# Designing an antibody Fv against bacterial sulfur carrier protein ThiS

Target ThiS (residues written without a prefix): MRVRYGQQEYEFAERMSVRKLLERLGVLPETVVVVRNEEIVTEDEMLDINDEVELIRVVSGGRAGV

Starting Fv (heavy chain H: and light chain L:, each numbered sequentially): VH: EVQLVQSGAEVKKPGESLKISCKGSGYSLTYSIVGWVRQMPGKGLEWMGVILIVTSYTRYSPSFQGQVTISADKSISTAYLQWSSLKASDTAMYYCARLPINSGKSYNPENRPVWGKGTTVTVSS VL: QSVLTQPPSASGTPGQRVTISCSGSSSNIGSGSVYWYQQLPGTAPKLFIYRNKRADSGVPDRFSGSKSGTSASLAISGLRSEDEADYYCAAYDRSIRGRVFGTGTKVTVL

Every structure and outcome here comes from computational prediction of the interface, not from measurement.

## Mutant 1

Is the H:N102->D, L:Y50->V mutant going to bind the target worse?

Prediction: Yes, far worse. In the starting design, H:N102 in CDR-H3 pairs its backbone with I40 and T42, and both it and framework residue L:Y50 hydrogen-bond to E39. The mutant finds no reliable pose. Aspartate may repel E39, and valine cannot replace tyrosine's hydroxyl. The starting design remains the current lead.

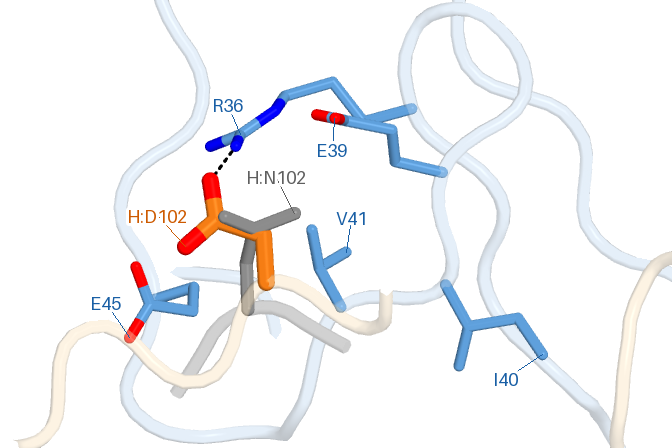
H:N102->D near R36, E39, I40, V41 and E45, with the old side chain gray, the new one orange and target residues blue. These views use one predicted model apiece and draw its polar contacts as dashes; only those that persist from model to model count as bonds in the text.

## Mutant 2

Does H:L52->F with H:T55->M sacrifice binding strength?

Prediction: Yes, strength is sacrificed. In CDR-H2, H:L52 rests against V33 and I56, whereas phenylalanine meets V35 and E54. Methionine keeps threonine's contact with I56. Although L:R51 gains a salt bridge to E39, the hydrogen bonds from H:Y57 to E54 and H:N102 to E39 disappear. The bulkier pair probably disturbs the fit, and is dropped.

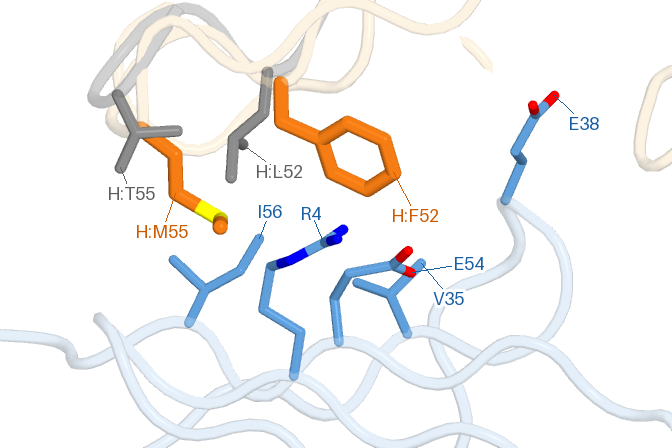
H:L52->F and H:T55->M near R4, V35, E38, E54 and I56, with the old binder laid onto the new pose.

## Mutant 3

If you tried H:P100->R and H:K105->T, what outcome for binding would you anticipate?

Prediction: An improvement. In CDR-H3, arginine lies against E39 as proline did, while threonine still touches D44 but loses lysine's salt bridge. Elsewhere, H:R59 no longer sits close to the like-charged R4. Extra positive charge near E39 may help, though no new salt bridge appears to explain the gain. Both edits enter the current lead.

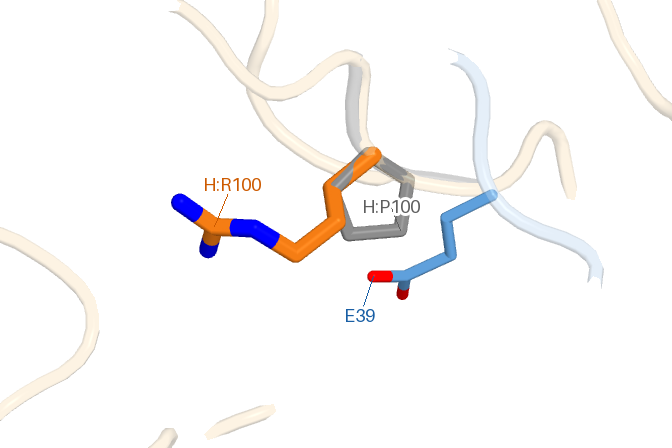
H:P100->R beside E39.

## Mutant 4

Will the L:Y92->R, L:R97->K mutant bind the target worse?

Prediction: Yes, much worse, and its placement becomes uncertain. In CDR-L3, L:Y92 spreads across N37, E38 and E52, while L:R97 lies against R4. Lysine preserves that like-charge pairing. Arginine might seem suited to the glutamates, but may be a poor substitute for a flat ring. Neither edit is kept.

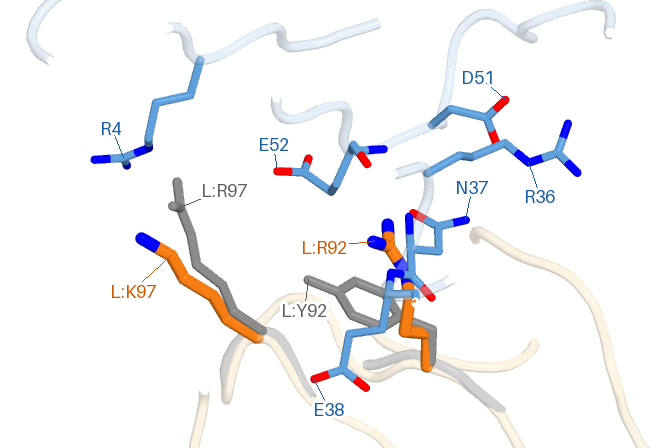
L:Y92->R and L:R97->K near R4, R36, N37, E38, D51 and E52, with the mutant laid onto the earlier pose.

## Mutant 5

Do H:I33->D and H:N102->S cost binding strength?

Prediction: Yes, a great deal, with no dependable pose. H:I33 in CDR-H1 covers V35, E39 and I40, so aspartate would put negative charge against greasy side chains and a glutamate. Serine may also hold the stretch from E39 to T42 less well than asparagine. The current lead stands.

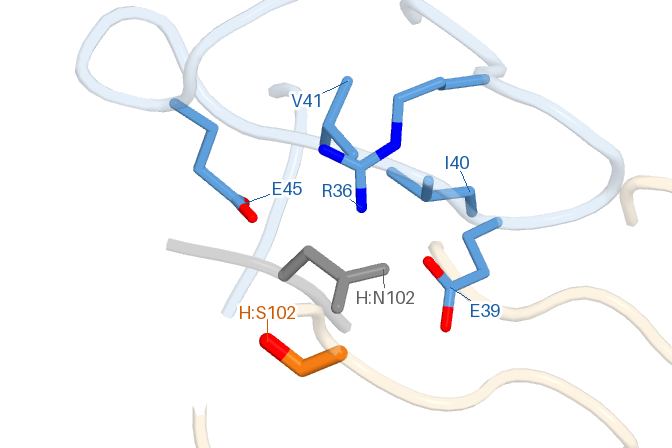
H:N102->S near R36, E39, I40, V41 and E45.

## Mutant 6

What would you expect for binding from H:R100->Y with L:R94->G?

Prediction: A decline. Tyrosine only grazes E39 and I40, where arginine leans on E39. In CDR-L3, glycine gives up the salt bridge from L:R94 to E52. Removing that arginine from beside R2 and gaining a hydrogen bond from L:Y92 to E52 apparently do not compensate. Both arginines stay.

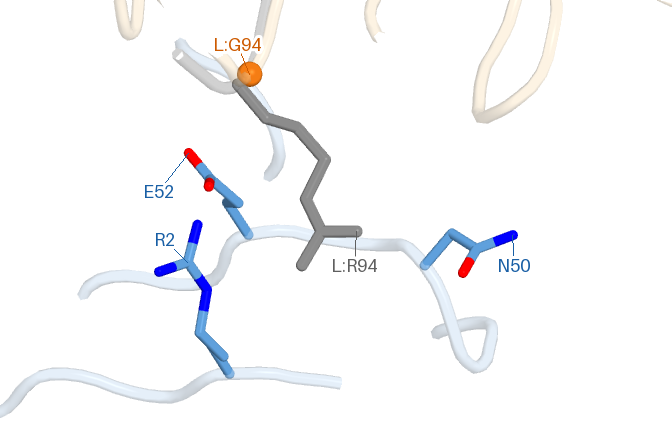
L:R94->G near R2, N50 and E52.

## Mutant 7

Is the H:N102->Y, L:G98->K mutant going to bind worse?

Prediction: Yes, by a wide margin, and the model cannot place it with confidence. H:N102 fits closely along the target's strand at I40 and V41, where a large ring may obstruct backbone pairing. L:G98 in CDR-L3 only brushes E38, but lysine could crowd that loop. Both edits are discarded.

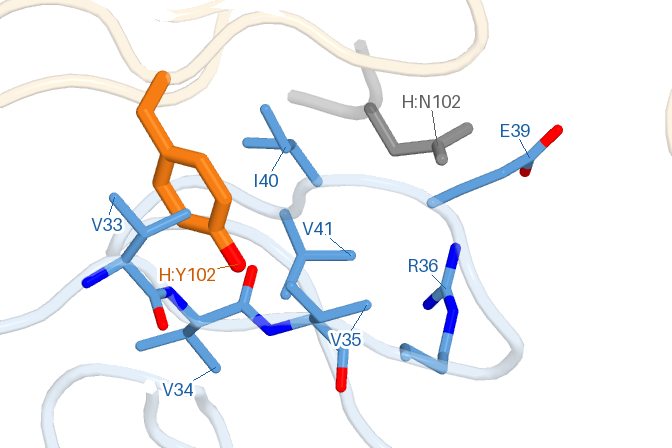
H:N102->Y near V33, V34, V35, R36, E39, I40 and V41, with the mutant laid onto the earlier pose.

## Mutant 8

Does H:L99->Y with H:S103->F sacrifice binding strength?

Prediction: Yes, heavily, and no convincing pose emerges. In CDR-H3, H:L99 skims E38, while H:S103 hydrogen-bonds to T42 and, through its backbone, to E45. Phenylalanine removes the hydroxyl, and the added rings may overfill the space around this loop. The current lead is unchanged.

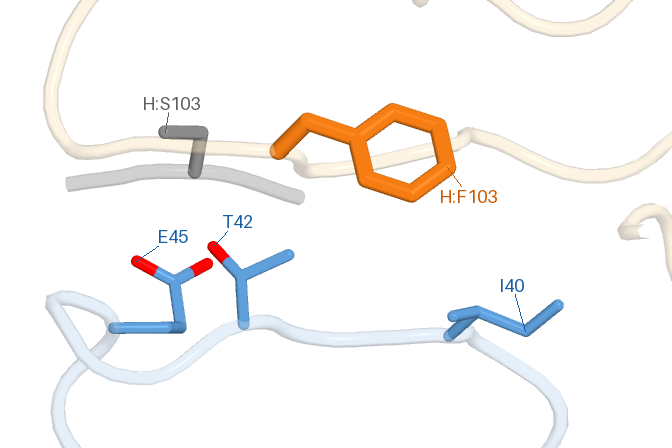
H:S103->F near I40, T42 and E45.

## Mutant 9

If you tried L:Y35->N and L:Y92->A, how would binding fare?

Prediction: A steep decline, with the binder in a different pose. L:Y35 in CDR-L1 touches and hydrogen-bonds to E39, while the shorter asparagine makes no lasting target contact. Alanine retains only E38 from the patch that L:Y92 covers. The tyrosines seem to supply needed reach and surface, and both stay.

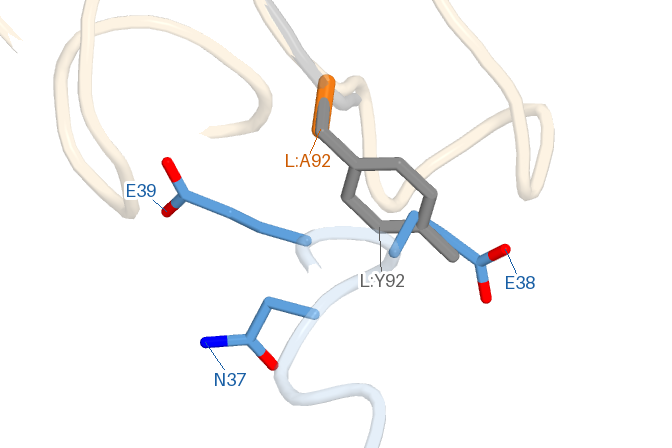
L:Y92->A near N37, E38 and E39, with the old binder laid onto the new pose.

## Mutant 10

Is the H:Y57->H, L:G98->S mutant going to bind the target worse?

Prediction: No, better. In CDR-H2, histidine preserves the hydrogen bond to E54 and the contact with I56, but no longer presses against E54. The smaller ring may make room for H:R59, which gains a salt bridge to E54 despite nearing R4 again. Serine, like glycine, hardly meets E38. This mutant becomes the current lead.

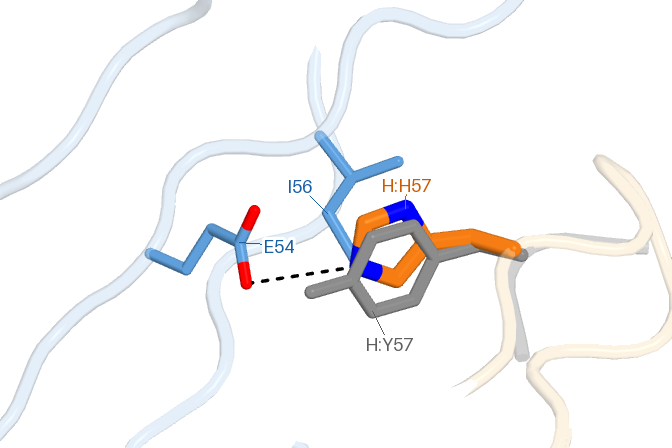
H:Y57->H beside E54 and I56.

## Mutant 11

Do H:H57->Y and H:R100->P give up binding strength?

Prediction: Yes, a lot of it. Both edits restore starting residues. Tyrosine still hydrogen-bonds to E54, and proline still touches E39. H:L99 loses contact with E39, and L:Y50 switches its hydrogen bond from R36 to E39. These shifts hardly explain so large a drop, though losing positive charge near E39 may contribute. The reversions are rejected.

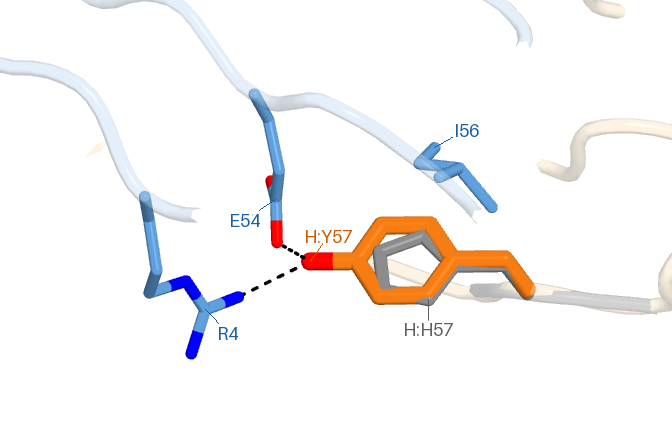
H:H57->Y near R4, E54 and I56.

## Mutant 12

What outcome for binding would you anticipate from H:Y31->L with H:R100->H?

Prediction: A large decline. H:Y31 in CDR-H1 lightly touches V33, I40, G62 and R63, and leucine reaches only V33 and I40. Histidine makes just glancing contact with E39 and I40. Tyrosine, proline and histidine at H:100 have each accompanied a loss, suggesting that arginine's length or charge matters, though it never changes alone. The current lead holds.

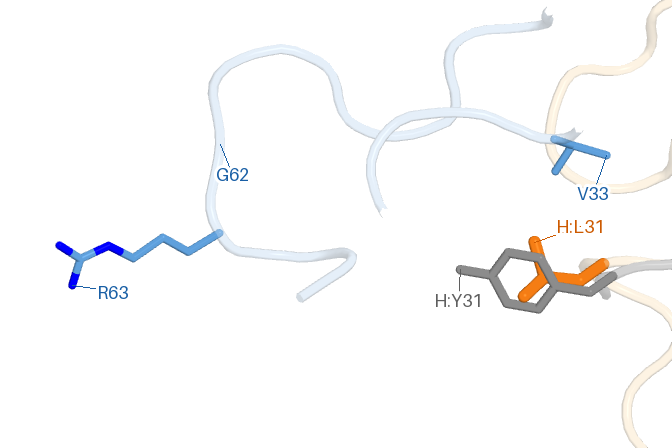
H:Y31->L near V33, G62 and R63.

## Mutant 13

Will the H:I33->W, L:Y50->K mutant bind the target worse?

Prediction: Yes, far worse, without a trustworthy pose. Tryptophan may be too large for the space H:I33 fills against V35, E39 and I40. In the current lead L:Y50 hydrogen-bonds to R36, which lysine could repel. Neither edit goes forward.

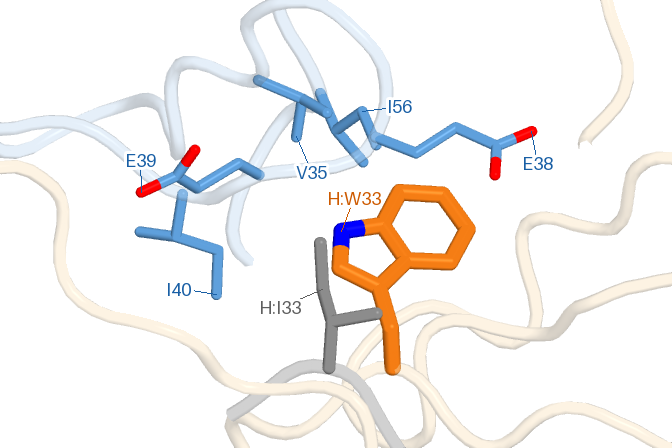
H:I33->W near V35, E38, E39, I40 and I56.

## Mutant 14

Does H:L99->F with L:R99->E sacrifice binding strength?

Prediction: Yes, severely, and the pose changes. L:R99 in CDR-L3 forms salt bridges with E38 and E39 and hydrogen-bonds to the N37 backbone. Glutamate loses all of this and merely brushes T42, probably repelled by the acidic pair. Phenylalanine also loses leucine's contact with E39. Both edits are dropped.

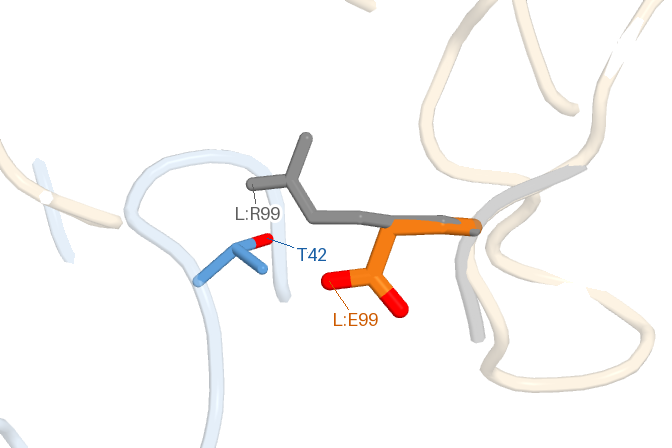
L:R99->E near T42, with the old binder laid onto the new pose.

## Mutant 15

If you tried H:T55->V and H:N102->T, what would happen to binding?

Prediction: Essentially no change. Valine keeps the contact with V58 but leaves I56. Threonine at H:102 loses V41, yet preserves the hydrogen bond to E39 and the backbone pairing with I40 and T42. A compact, neutral hydrogen-bonding residue can apparently serve here, hinting that H:I33->D is the greater problem in mutant 5. The current lead is retained.

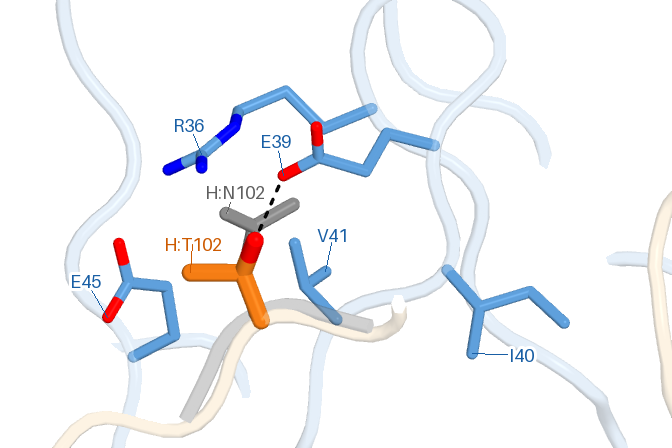
H:N102->T near R36, E39, I40, V41 and E45.

## Mutant 16

Is the H:I33->L, H:T55->V mutant going to bind the target worse?

Prediction: No, better. Leucine covers V35, E39 and I40 as isoleucine does, and valine again keeps V58 while leaving I56. H:W47 gains a hydrogen bond to E38, L:Y50 trades R36 for E39, and L:R97 gains a salt bridge to E9, although L:R99 releases the N37 backbone. Leucine's shape may let the binder settle more favorably, but neither edit is tested alone. Both enter the current lead.

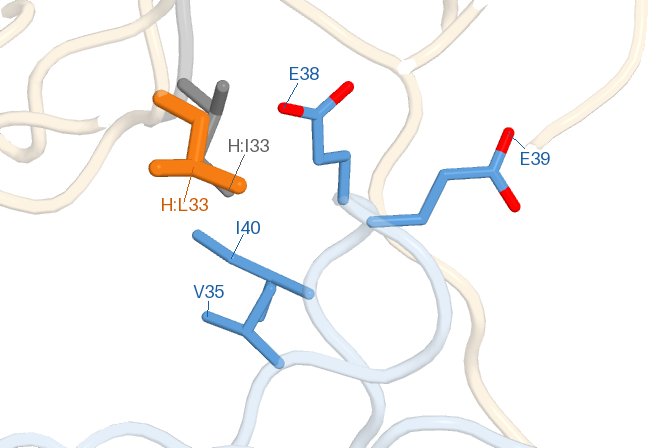
H:I33->L near V35, E38, E39 and I40.

## What ThiS wants from a binder

The best design is mutant 16, predicted to bind far better than the start and with a confidently modelled interface. It carries H:I33->L, H:T55->V, H:Y57->H, H:P100->R, H:K105->T and L:G98->S.

Final sequence: VH: EVQLVQSGAEVKKPGESLKISCKGSGYSLTYSLVGWVRQMPGKGLEWMGVILIVVSHTRYSPSFQGQVTISADKSISTAYLQWSSLKASDTAMYYCARLRINSGTSYNPENRPVWGKGTTVTVSS VL: QSVLTQPPSASGTPGQRVTISCSGSSSNIGSGSVYWYQQLPGTAPKLFIYRNKRADSGVPDRFSGSKSGTSASLAISGLRSEDEADYYCAAYDRSIRSRVFGTGTKVTVL

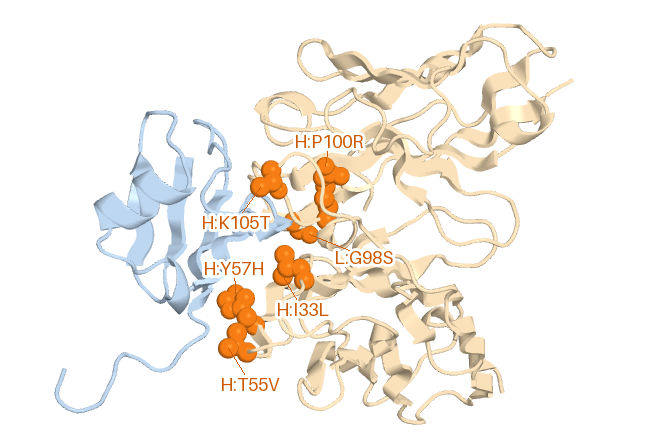
The whole final complex, with the target pale blue, the binder pale orange and side chains that differ from the start as orange spheres.

The predictions favor surrounding E38 and E39 with hydrogen-bond donors and positive charge: tyrosines at L:35 and L:50, tryptophan at H:47 and arginine at L:99. They also favor arginine at H:100, although it has no steady target contact in the final model. H:102 suits asparagine or threonine, with its backbone paired to I40 and T42.

The hydrophobic surface of V33, V35, I40, I56 and V58 suits moderate aliphatic side chains, such as leucines at H:33 and H:52 and valine at H:55. Around E52 and E54, the models favor tyrosine at L:92, histidine at H:57 and arginines at L:94 and H:59.

Because edits come in pairs, individual effects remain inferences. The predictions nevertheless argue against acidic residues facing E38 and E39, removing the light-chain tyrosines, and forcing large rings into H:33, H:52, H:99, H:102 or H:103.